# Mutations at a modelled interface between a nanobody and TonB

The target was TonB from Prevotella, an energy transducer that powers transport across the bacterial outer membrane. The sequence used, possibly a single domain of the protein, was: MEEKASFPGGSDACLKYIADNLRYPDNCINGVLTGLVIVSFTVNEDGNLSDIKVERTLDHMLDEEVIRVVKSMPKWKPAKLNGKAVKSKYTIPVNFRVSELDK

The binder was a nanobody of 118 residues, with the starting sequence: QVQLVEYGGGSVQAGGYLRLSCVASGSIISKYTMGWYRQAPGKERELVASILIDGRTNYADSVKGRFTISRDNAKNTVYLQMNSLKPEDTAVYYCAARPALINLGDYWGQGTQVTVSS

Backbone model:
């Protein structure tokens, strides 16, 4: 794989997109959920996403929300092999935490 | 890219009040733990007040009962109401935002000066 698939603006932009668009489900009130959701999908040659699934679940409604956000993403840059766009699997670990500021 | 800009700093007499505003752009503040820090000359930066994603608030002991943090999600703005100001409150006040995703670092404003004279 000469070039890996990427979100426009890179990995930090991808995580920011998720943070900006994620809505807490009602049953996750007070941010008590801390843990990891792992989502995977295929980045197709045209940059569209398919086969979106949660590989590691945290909470059913939160998992559904992560899927919704991934479905809303702009086109990705596809992976390239020998100068040609190819399908690839991409996996995102989405780490949630109870957010308290330090000091 | 998240940008935070503080407003409302200035000079007041001891016993006075000020209201600081932190206007955010490039993101929605309801998805962040928001806070106010301050740094006086020659001292370490310290957390003054914070408001978590779920709305819970925390305060430094030195400001409890005098300062109130709040936010207005419609205006994408966080406030610090500072009452019964003391000369010891003199500092540069900074707005900070912490994402819920631990893969991202914190965002900081440029700061606004608050000066309390006796």
């Amino acid at each position: 794989m000469e070039e890996k698939a990427s979100f426009p603006g890179g990995s930090d932009a991808c995580l920011k997109y998720i943070a900006d668009n994620l809505r807490y489900p009602d049953n996750c009130i007070n941010g008590v959920l801390t843990g990891l959701v792992i989502v995977s999908f295929t980045v197709n040659e045209d940059g569209n996403l398919s086969d979106i699934k949660v590989e590691r679940t945290l909470d059913h409604m939160l998992d559904e929300e992560v899927i919704r956000v991934v479905k809303s993403m702009p086109k990705w840059k596809p992976a390239k092999l020998n100068g040609k766009a190819v399908k690839s699997k991409y996996t995102i670990p989405v780490n949630f935490r109870v957010s308290e500021l330090d000091k | 890219q998240v940008q935070l800009v503080e407003y409302g700093g200035g000079s007041v007499q001891a016993g006075g009040y000020l209201r600081l505003s932190c206007v955010a752009s490039g993101s929605i503040i309801s998805k962040y733990t928001m806070g106010w820090y301050r740094q006086a000359p020659g001292k370490e930066r310290e957390l003054v007040a914070s408001i978590l994603i779920d709305g819970r608030t925390n305060y430094a002991d030195s400001v409890k009962g005098r300062f109130t943090i709040s936010r207005d999600n419609a205006k994408n703005t966080v406030y610090l109401q500072m009452n019964s100001l003391k000369p010891e409150d003199t500092a540069v006040y900074y707005c900070a935002a912490r994402p819920a995703l631990i893969n991202l670092g914190d965002y900081w404003g440029q700061g606004t000066q608050v000066t309390v004279s006796s």

The site comprised a helical face around target L15, A19 and D20, a loop bearing Y24, and a strand at V94 and N95 that continued into the C-terminal tail. The nanobody's CDR3 lay against the helix and strand, while CDR1, CDR2 and the framework met the Y24 region and the tail. Both chains are numbered sequentially, without an antibody numbering scheme.

All structures and binding effects described here came from computation, not experiment. Each mutant was made from, and compared with, the best design at that point, termed the parent.

## The target's tail and strand

In this binder, the CDR3 mutation R98K was predicted to reduce binding. The arginine had formed a salt bridge with target D102, hydrogen-bonded to the backbone of E100 and packed against L101, despite lying near the like charge of target R97. The mutant could not be placed reliably on the target. Lysine keeps the charge but lacks the broad guanidinium group, which this arrangement of the tail may have needed. The parent was retained.

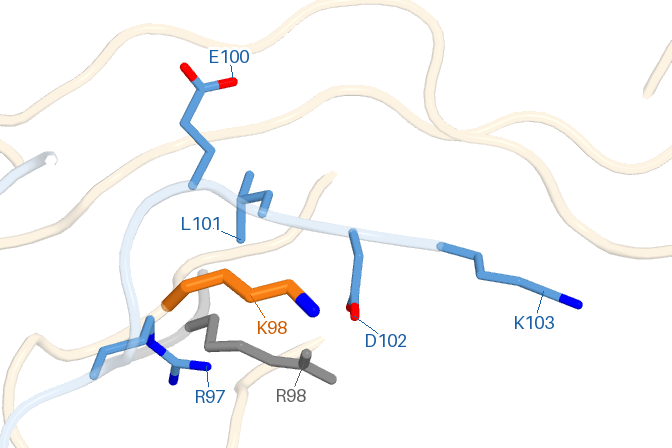
Binder R98K beside target R97, E100, L101, D102 and K103, with the old side chain gray, the new one orange and target residues blue. Each close-up shows one of several predicted models, with close polar atoms joined by dashes; some don't hold up in repeat predictions, and the text doesn't count them.

Relative to the parent, the combination of T33A in CDR1, D54Y in CDR2 and N103Y in CDR3 weakened the predicted association. Binder T33 had hydrogen-bonded to the backbone of target S99 and touched S99 and L101, while binder D54 and N103 had rested on target N30 and L15, respectively. No dependable binding mode emerged. The lost hydroxyl or either bulky ring could have been responsible, and the set was discarded.

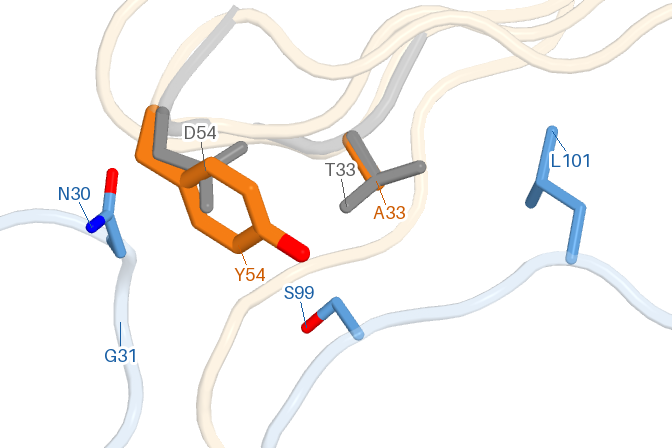
Binder D54Y and T33A, overlaid on the parent's pose, near target N30, G31, S99 and L101.

In this model, I102L in CDR3 appeared to leave the binder no better or worse at binding. Both isomers packed against target N95 and R97 and made a backbone hydrogen bond with N95, so side-chain branching seemed to matter little. New contacts from binder N58 to target E100 and from binder A100 to target Y24 brought no evident advantage. Isoleucine was kept.

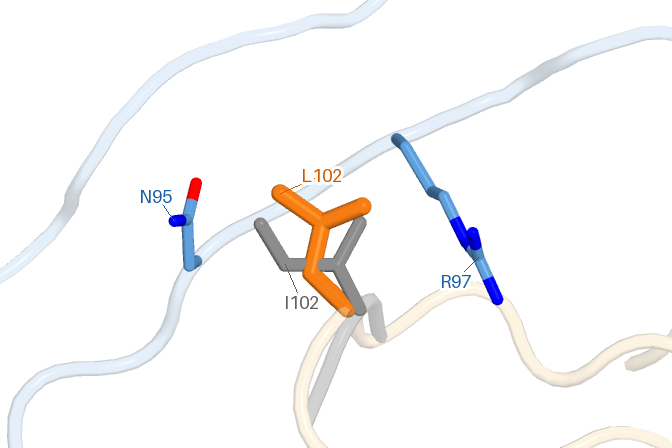
Binder I102L next to target N95 and R97.

Predicted affinity went up for the neighbouring N103D mutant. The asparagine had packed against target L15, whereas the aspartate only grazed L15 and N95, so direct contacts did not explain the gain. A negative charge might have suited the vicinity of target R97, although no salt bridge was seen. This mutant became the parent.

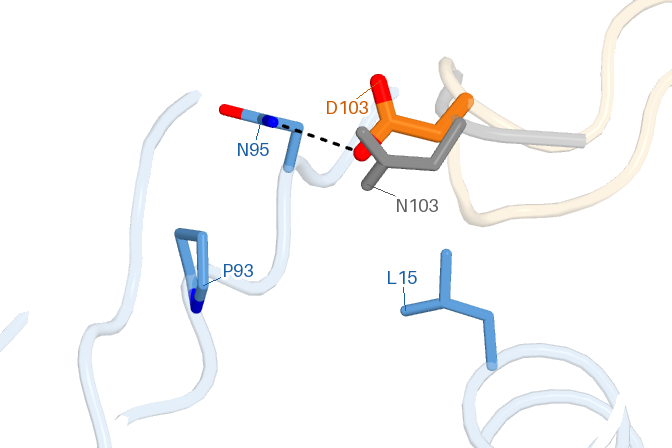
Binder N103D with target L15, P93 and N95.

## CDR2 and the target surface from Y24 to G31

Taken together, D54N and N58K in CDR2 and G105Q in CDR3 amounted to a predicted loss for binding. Binder K58 replaced a hydrogen bond to target E100 with a salt bridge, but position 54 went from packing on target I29 to merely brushing I29, N30 and G31. Binder L47 also lost target K103, and position 105 made no lasting contact as either residue. The new ion pair was evidently insufficient, and none of the mutations was kept.

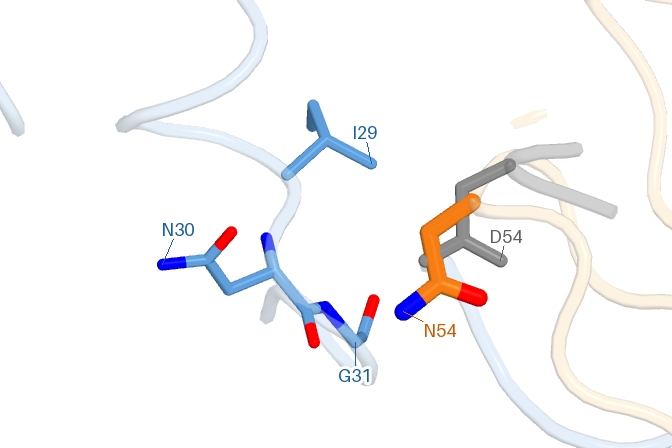
Binder D54N beside target I29, N30 and G31.

I53T in CDR2 left the nanobody a weaker predicted binder. The isoleucine had packed against target Y24, and with threonine the complex was poorly defined. A smaller, more polar side chain probably served less well while this position was covering the aromatic ring. The parent was unchanged.

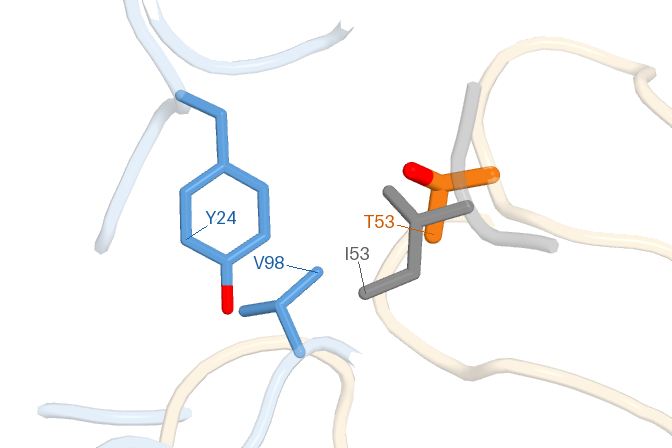
Binder I53T, overlaid on the parent's pose, near target Y24 and V98.

In this binder, I53T combined with N58T and G105D was predicted to reduce binding sharply. The mutations altered the residue covering target Y24, the hydrogen-bond partner of target E100 and a glycine with no regular contact. Again no credible pose was found. The larger penalty suggested a cost beyond that of I53T, but it could not be divided between the other mutations, and all were rejected.

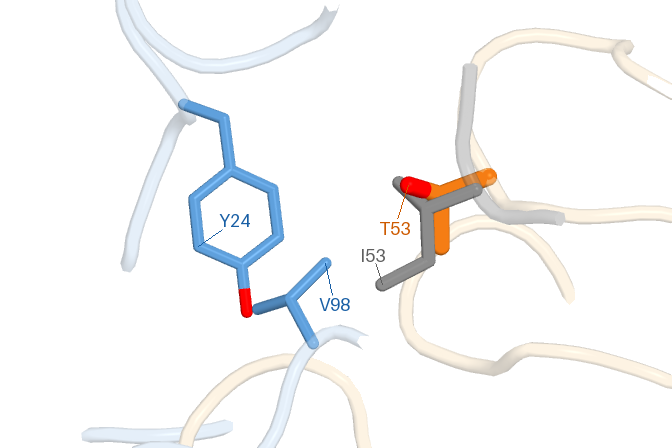
Binder I53T from the triple mutant, overlaid on the parent's pose, near target Y24 and V98.

## The hydrophobic patch and its surroundings

Relative to the parent, L101F in the binder's CDR3 weakened the computed association. Leucine had packed against target A19, V94 and F96. Phenylalanine kept F96 and reached Y24 but gave up the other two, as though the ring could not occupy the same niche. Binder L52 gained target V98, while binder Y37 lost its packing on target D102. Leucine was retained.

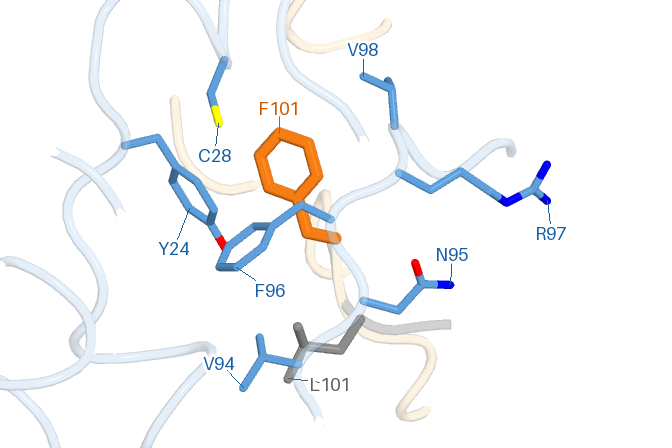
Binder L101F among target Y24, C28, V94, F96 and V98.

In this model, D54N alone in CDR2 appeared to leave the binder worse at binding. The asparagine still packed against target I29 and added a hydrogen bond to N30. Elsewhere, binder L47 met target D102 and binder D103 formed a salt bridge with target R97. These added contacts offered no explanation for the decline, and the aspartate stayed.

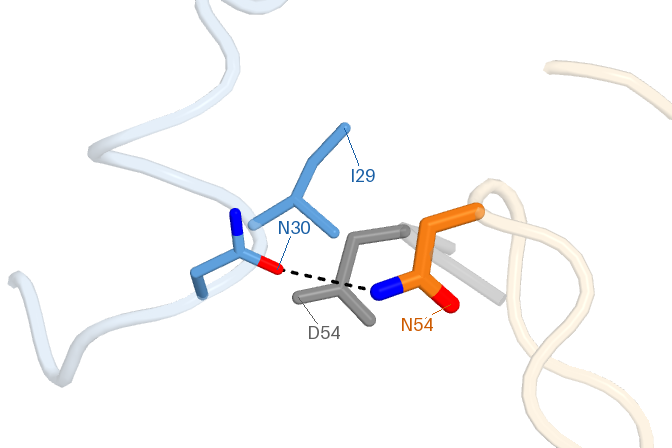
Binder D54N against target I29 and N30.

Predicted affinity fell steeply for G35P, at the end of CDR1. The glycine had made only slight contact with target L101, yet the mutant had no convincing placement. This position lies in a strand of the nanobody fold, where proline removes a backbone hydrogen-bond donor and could distort the surface receiving the tail. The mutation was dropped.

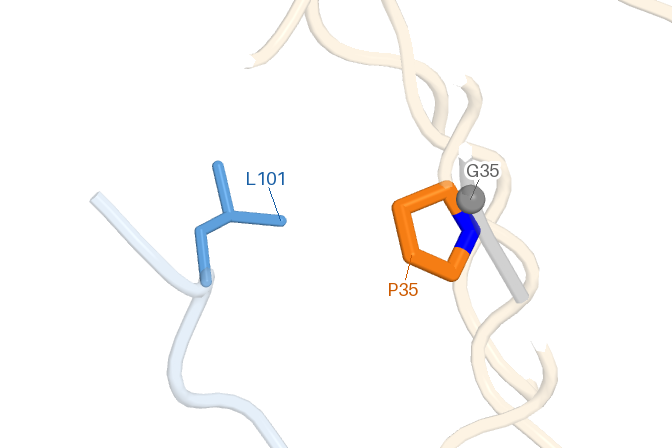
Binder G35P near target L101.

L101P in CDR3 represented a large predicted loss for binding. No reliable complex was obtained once the leucine on target A19, V94 and F96 had been replaced. Proline has less reach and constrains the backbone, either of which might have unseated the loop. It was not adopted.

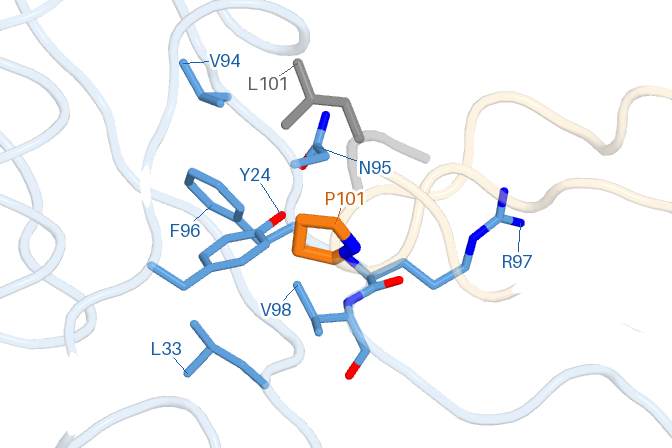
Binder L101P, overlaid on the parent's pose, near target Y24, V94, F96 and R97.

L101R likewise left the nanobody a much weaker predicted binder, with no well-defined pose. It put a positive charge where leucine had met nonpolar groups, close to target R97. The cost of burying that charge was a plausible cause, and the parent again stood.

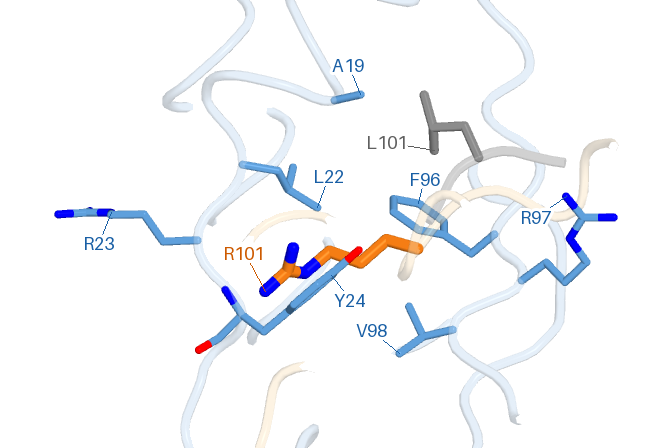
Binder L101R, overlaid on the parent's pose, near target A19, Y24, F96 and R97.

## Contacts spanning target Y24 and the tail

In this binder, T33V in CDR1 together with R98K and L101Y in CDR3 was predicted to boost binding. Binder Y101 left the leucine's partners, packed against target Y24, C28, I29 and V98, and formed a backbone hydrogen bond with R97. Binder I102 took up contact with target Y24 as I53 lost it, and binder D103 packed against target N95 and R97.

Along the tail, binder V33 touched target S99 and L101 without the threonine's hydrogen bond, and binder K98 retained none of the arginine's contacts, resting on target S99 instead. CDR3 thus seemed to have reseated itself, which could explain why a lysine unfavourable alone was now accommodated. No single mutation could be credited from this comparison, and all three passed into the new parent.

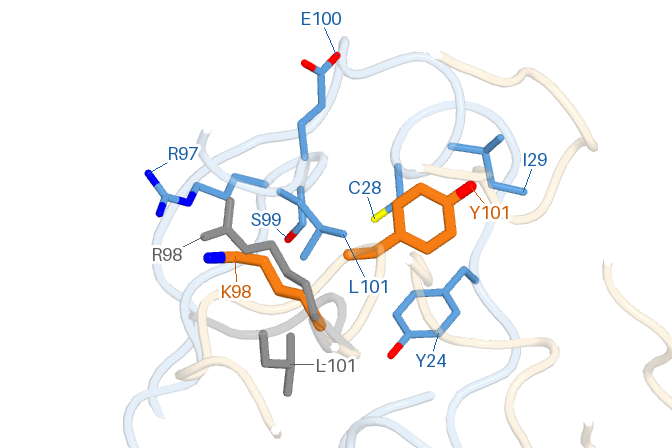
Binder L101Y and R98K, with the old binder overlaid on the new pose, near target Y24, C28, I29, R97, S99 and L101.

Relative to this parent, I53T in CDR2 strengthened the predicted association. Neither residue now touched the target consistently, so threonine no longer sacrificed packing on target Y24. That could account for the absence of the earlier penalty, but the gain was unexplained: binder Y101 lost target C28, and a backbone hydrogen bond from binder A100 to target S99 dropped out of this comparison. The mutation was carried forward.

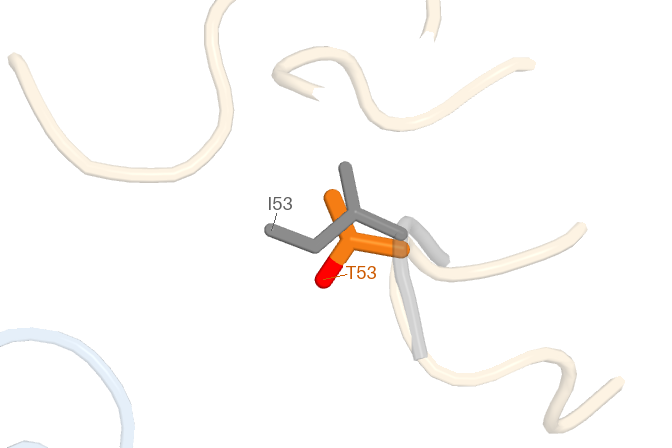
Binder I53T, with no target residue close enough to be drawn.

## The CDR3 loop and its flanks

In this model, S50T in CDR2 with A100P and Y107F in CDR3 appeared to leave the binder far worse at binding. In the parent structure used here, binder S50 grazed target L101, binder Y107 packed against target K16, and binder A100 did show the backbone hydrogen bond with target S99. The mutant's placement was uncertain. Proline could have disrupted that backbone pairing, although its effect was not isolated. The set was rejected.

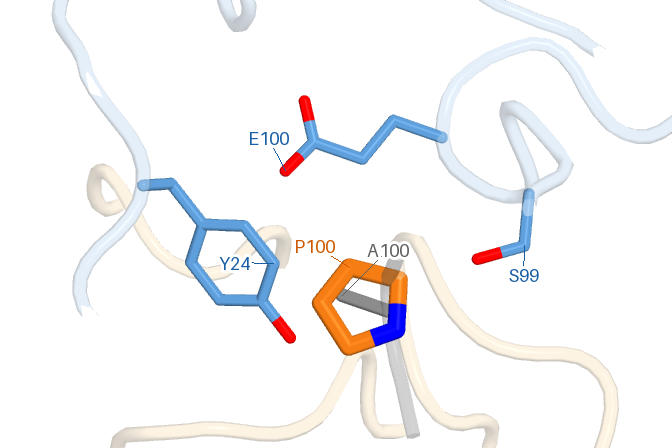
Binder A100P beside target Y24, S99 and E100.

Predicted affinity dropped markedly for the CDR3 reversion Y101L. The tyrosine had packed against target Y24, I29 and V98 and paired its backbone with R97, whereas leucine yielded no trustworthy pose. Leucine had sufficed in the earlier arrangement, but with V33, T53 and K98 present the binder appeared to depend on tyrosine, which was kept.

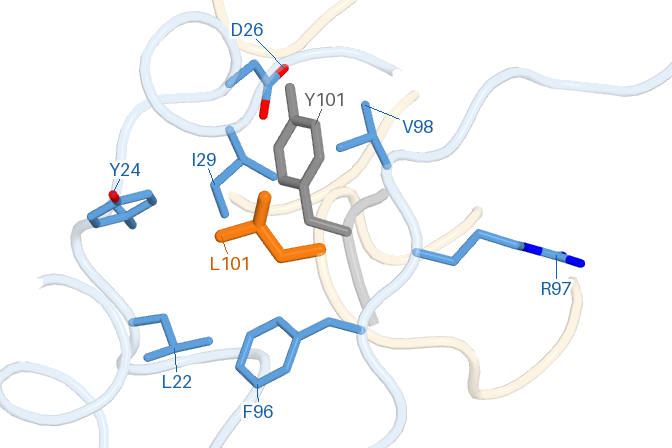
Binder Y101L among target Y24, I29, F96, R97 and V98.

D106P in CDR3 proved a predicted gain for binding. Both residues made only glancing contact with target L101, and the new packing arose elsewhere, between binder P99 and target A19. The effect was therefore probably indirect, perhaps through stiffening of the loop or removal of a charge. This mutant became the parent.

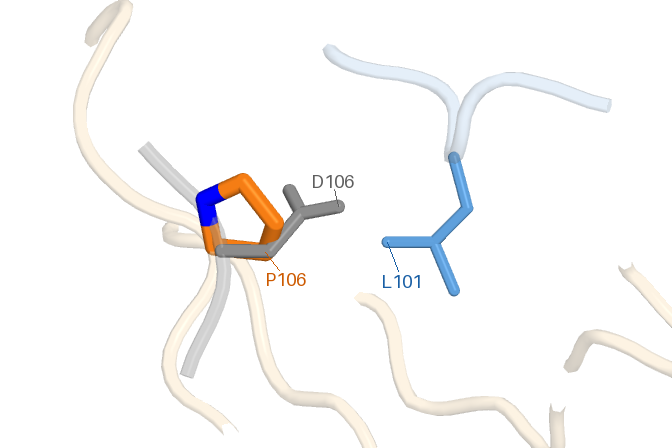
Binder D106P near target L101.

Y101N in CDR3 left the nanobody a weaker predicted binder. Asparagine preserved the packing on target Y24 and the backbone bond with R97, and added a hydrogen bond to the backbone of C28, but it lost I29 and V98. Binder L104 gained target D12, while binder D103 lost a hydrogen bond to target N95. The small amide apparently could not replace the ring's nonpolar coverage, and tyrosine remained.

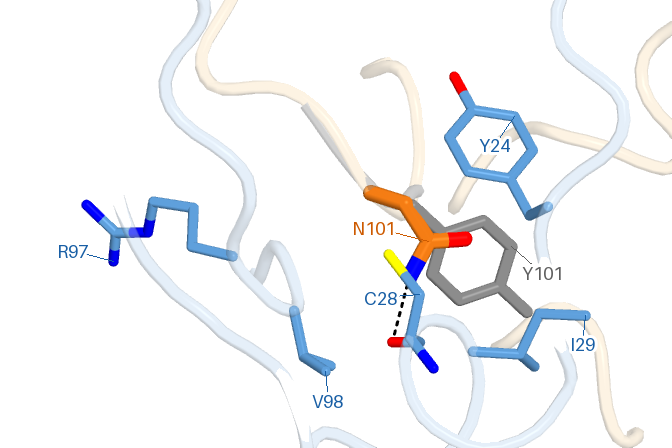
Binder Y101N among target Y24, C28, I29, R97 and V98.

## What the target favoured

The best design carried T33V, I53T, R98K, L101Y, N103D and D106P. It was predicted to bind far better than the starting nanobody, through a confidently modelled interface. Its sequence was: QVQLVEYGGGSVQAGGYLRLSCVASGSIISKYVMGWYRQAPGKERELVASILTDGRTNYADSVKGRFTISRDNAKNTVYLQMNSLKPEDTAVYYCAAKPAYIDLGPYWGQGTQVTVSS

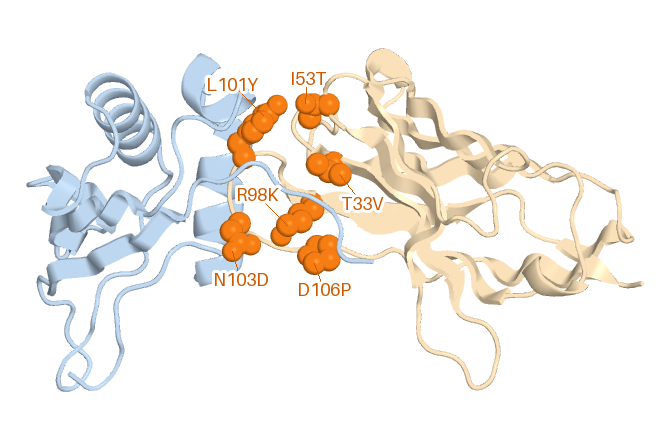
The complete complex, with the target pale blue, the binder pale orange and the side chains that differ from the start as orange spheres.

The predictions favoured a CDR3 that combined backbone pairing with hydrophobic coverage. Binder A100, Y101 and D103 paired with the backbones of target S99, R97 and N95, respectively. Position 101 did best as tyrosine, spanning target Y24, I29 and V98, while the aliphatic I102 covered target I18, A19, Y24, V94 and F96. Aspartate was preferred to asparagine at binder positions 54 and 103, and proline to aspartate at 106.

Around this core, target K16 and D20 took hydrogen bonds from CDR1, through the G26 backbone and S27, K31 and Y32, and binder L104 packed against target L15 and K16. In the tail, target L101 lay against the nonpolar surfaces of binder V33, Y37, L47 and K98.

The predictions argued against proline at binder position 35, against proline, arginine or asparagine at 101, and against phenylalanine there as a lone change. An added hydrogen bond or salt bridge did not by itself signal improvement. Lysine at binder position 98 and threonine at 53 appeared in favoured designs only alongside V33 and Y101, with CDR3 covering target Y24.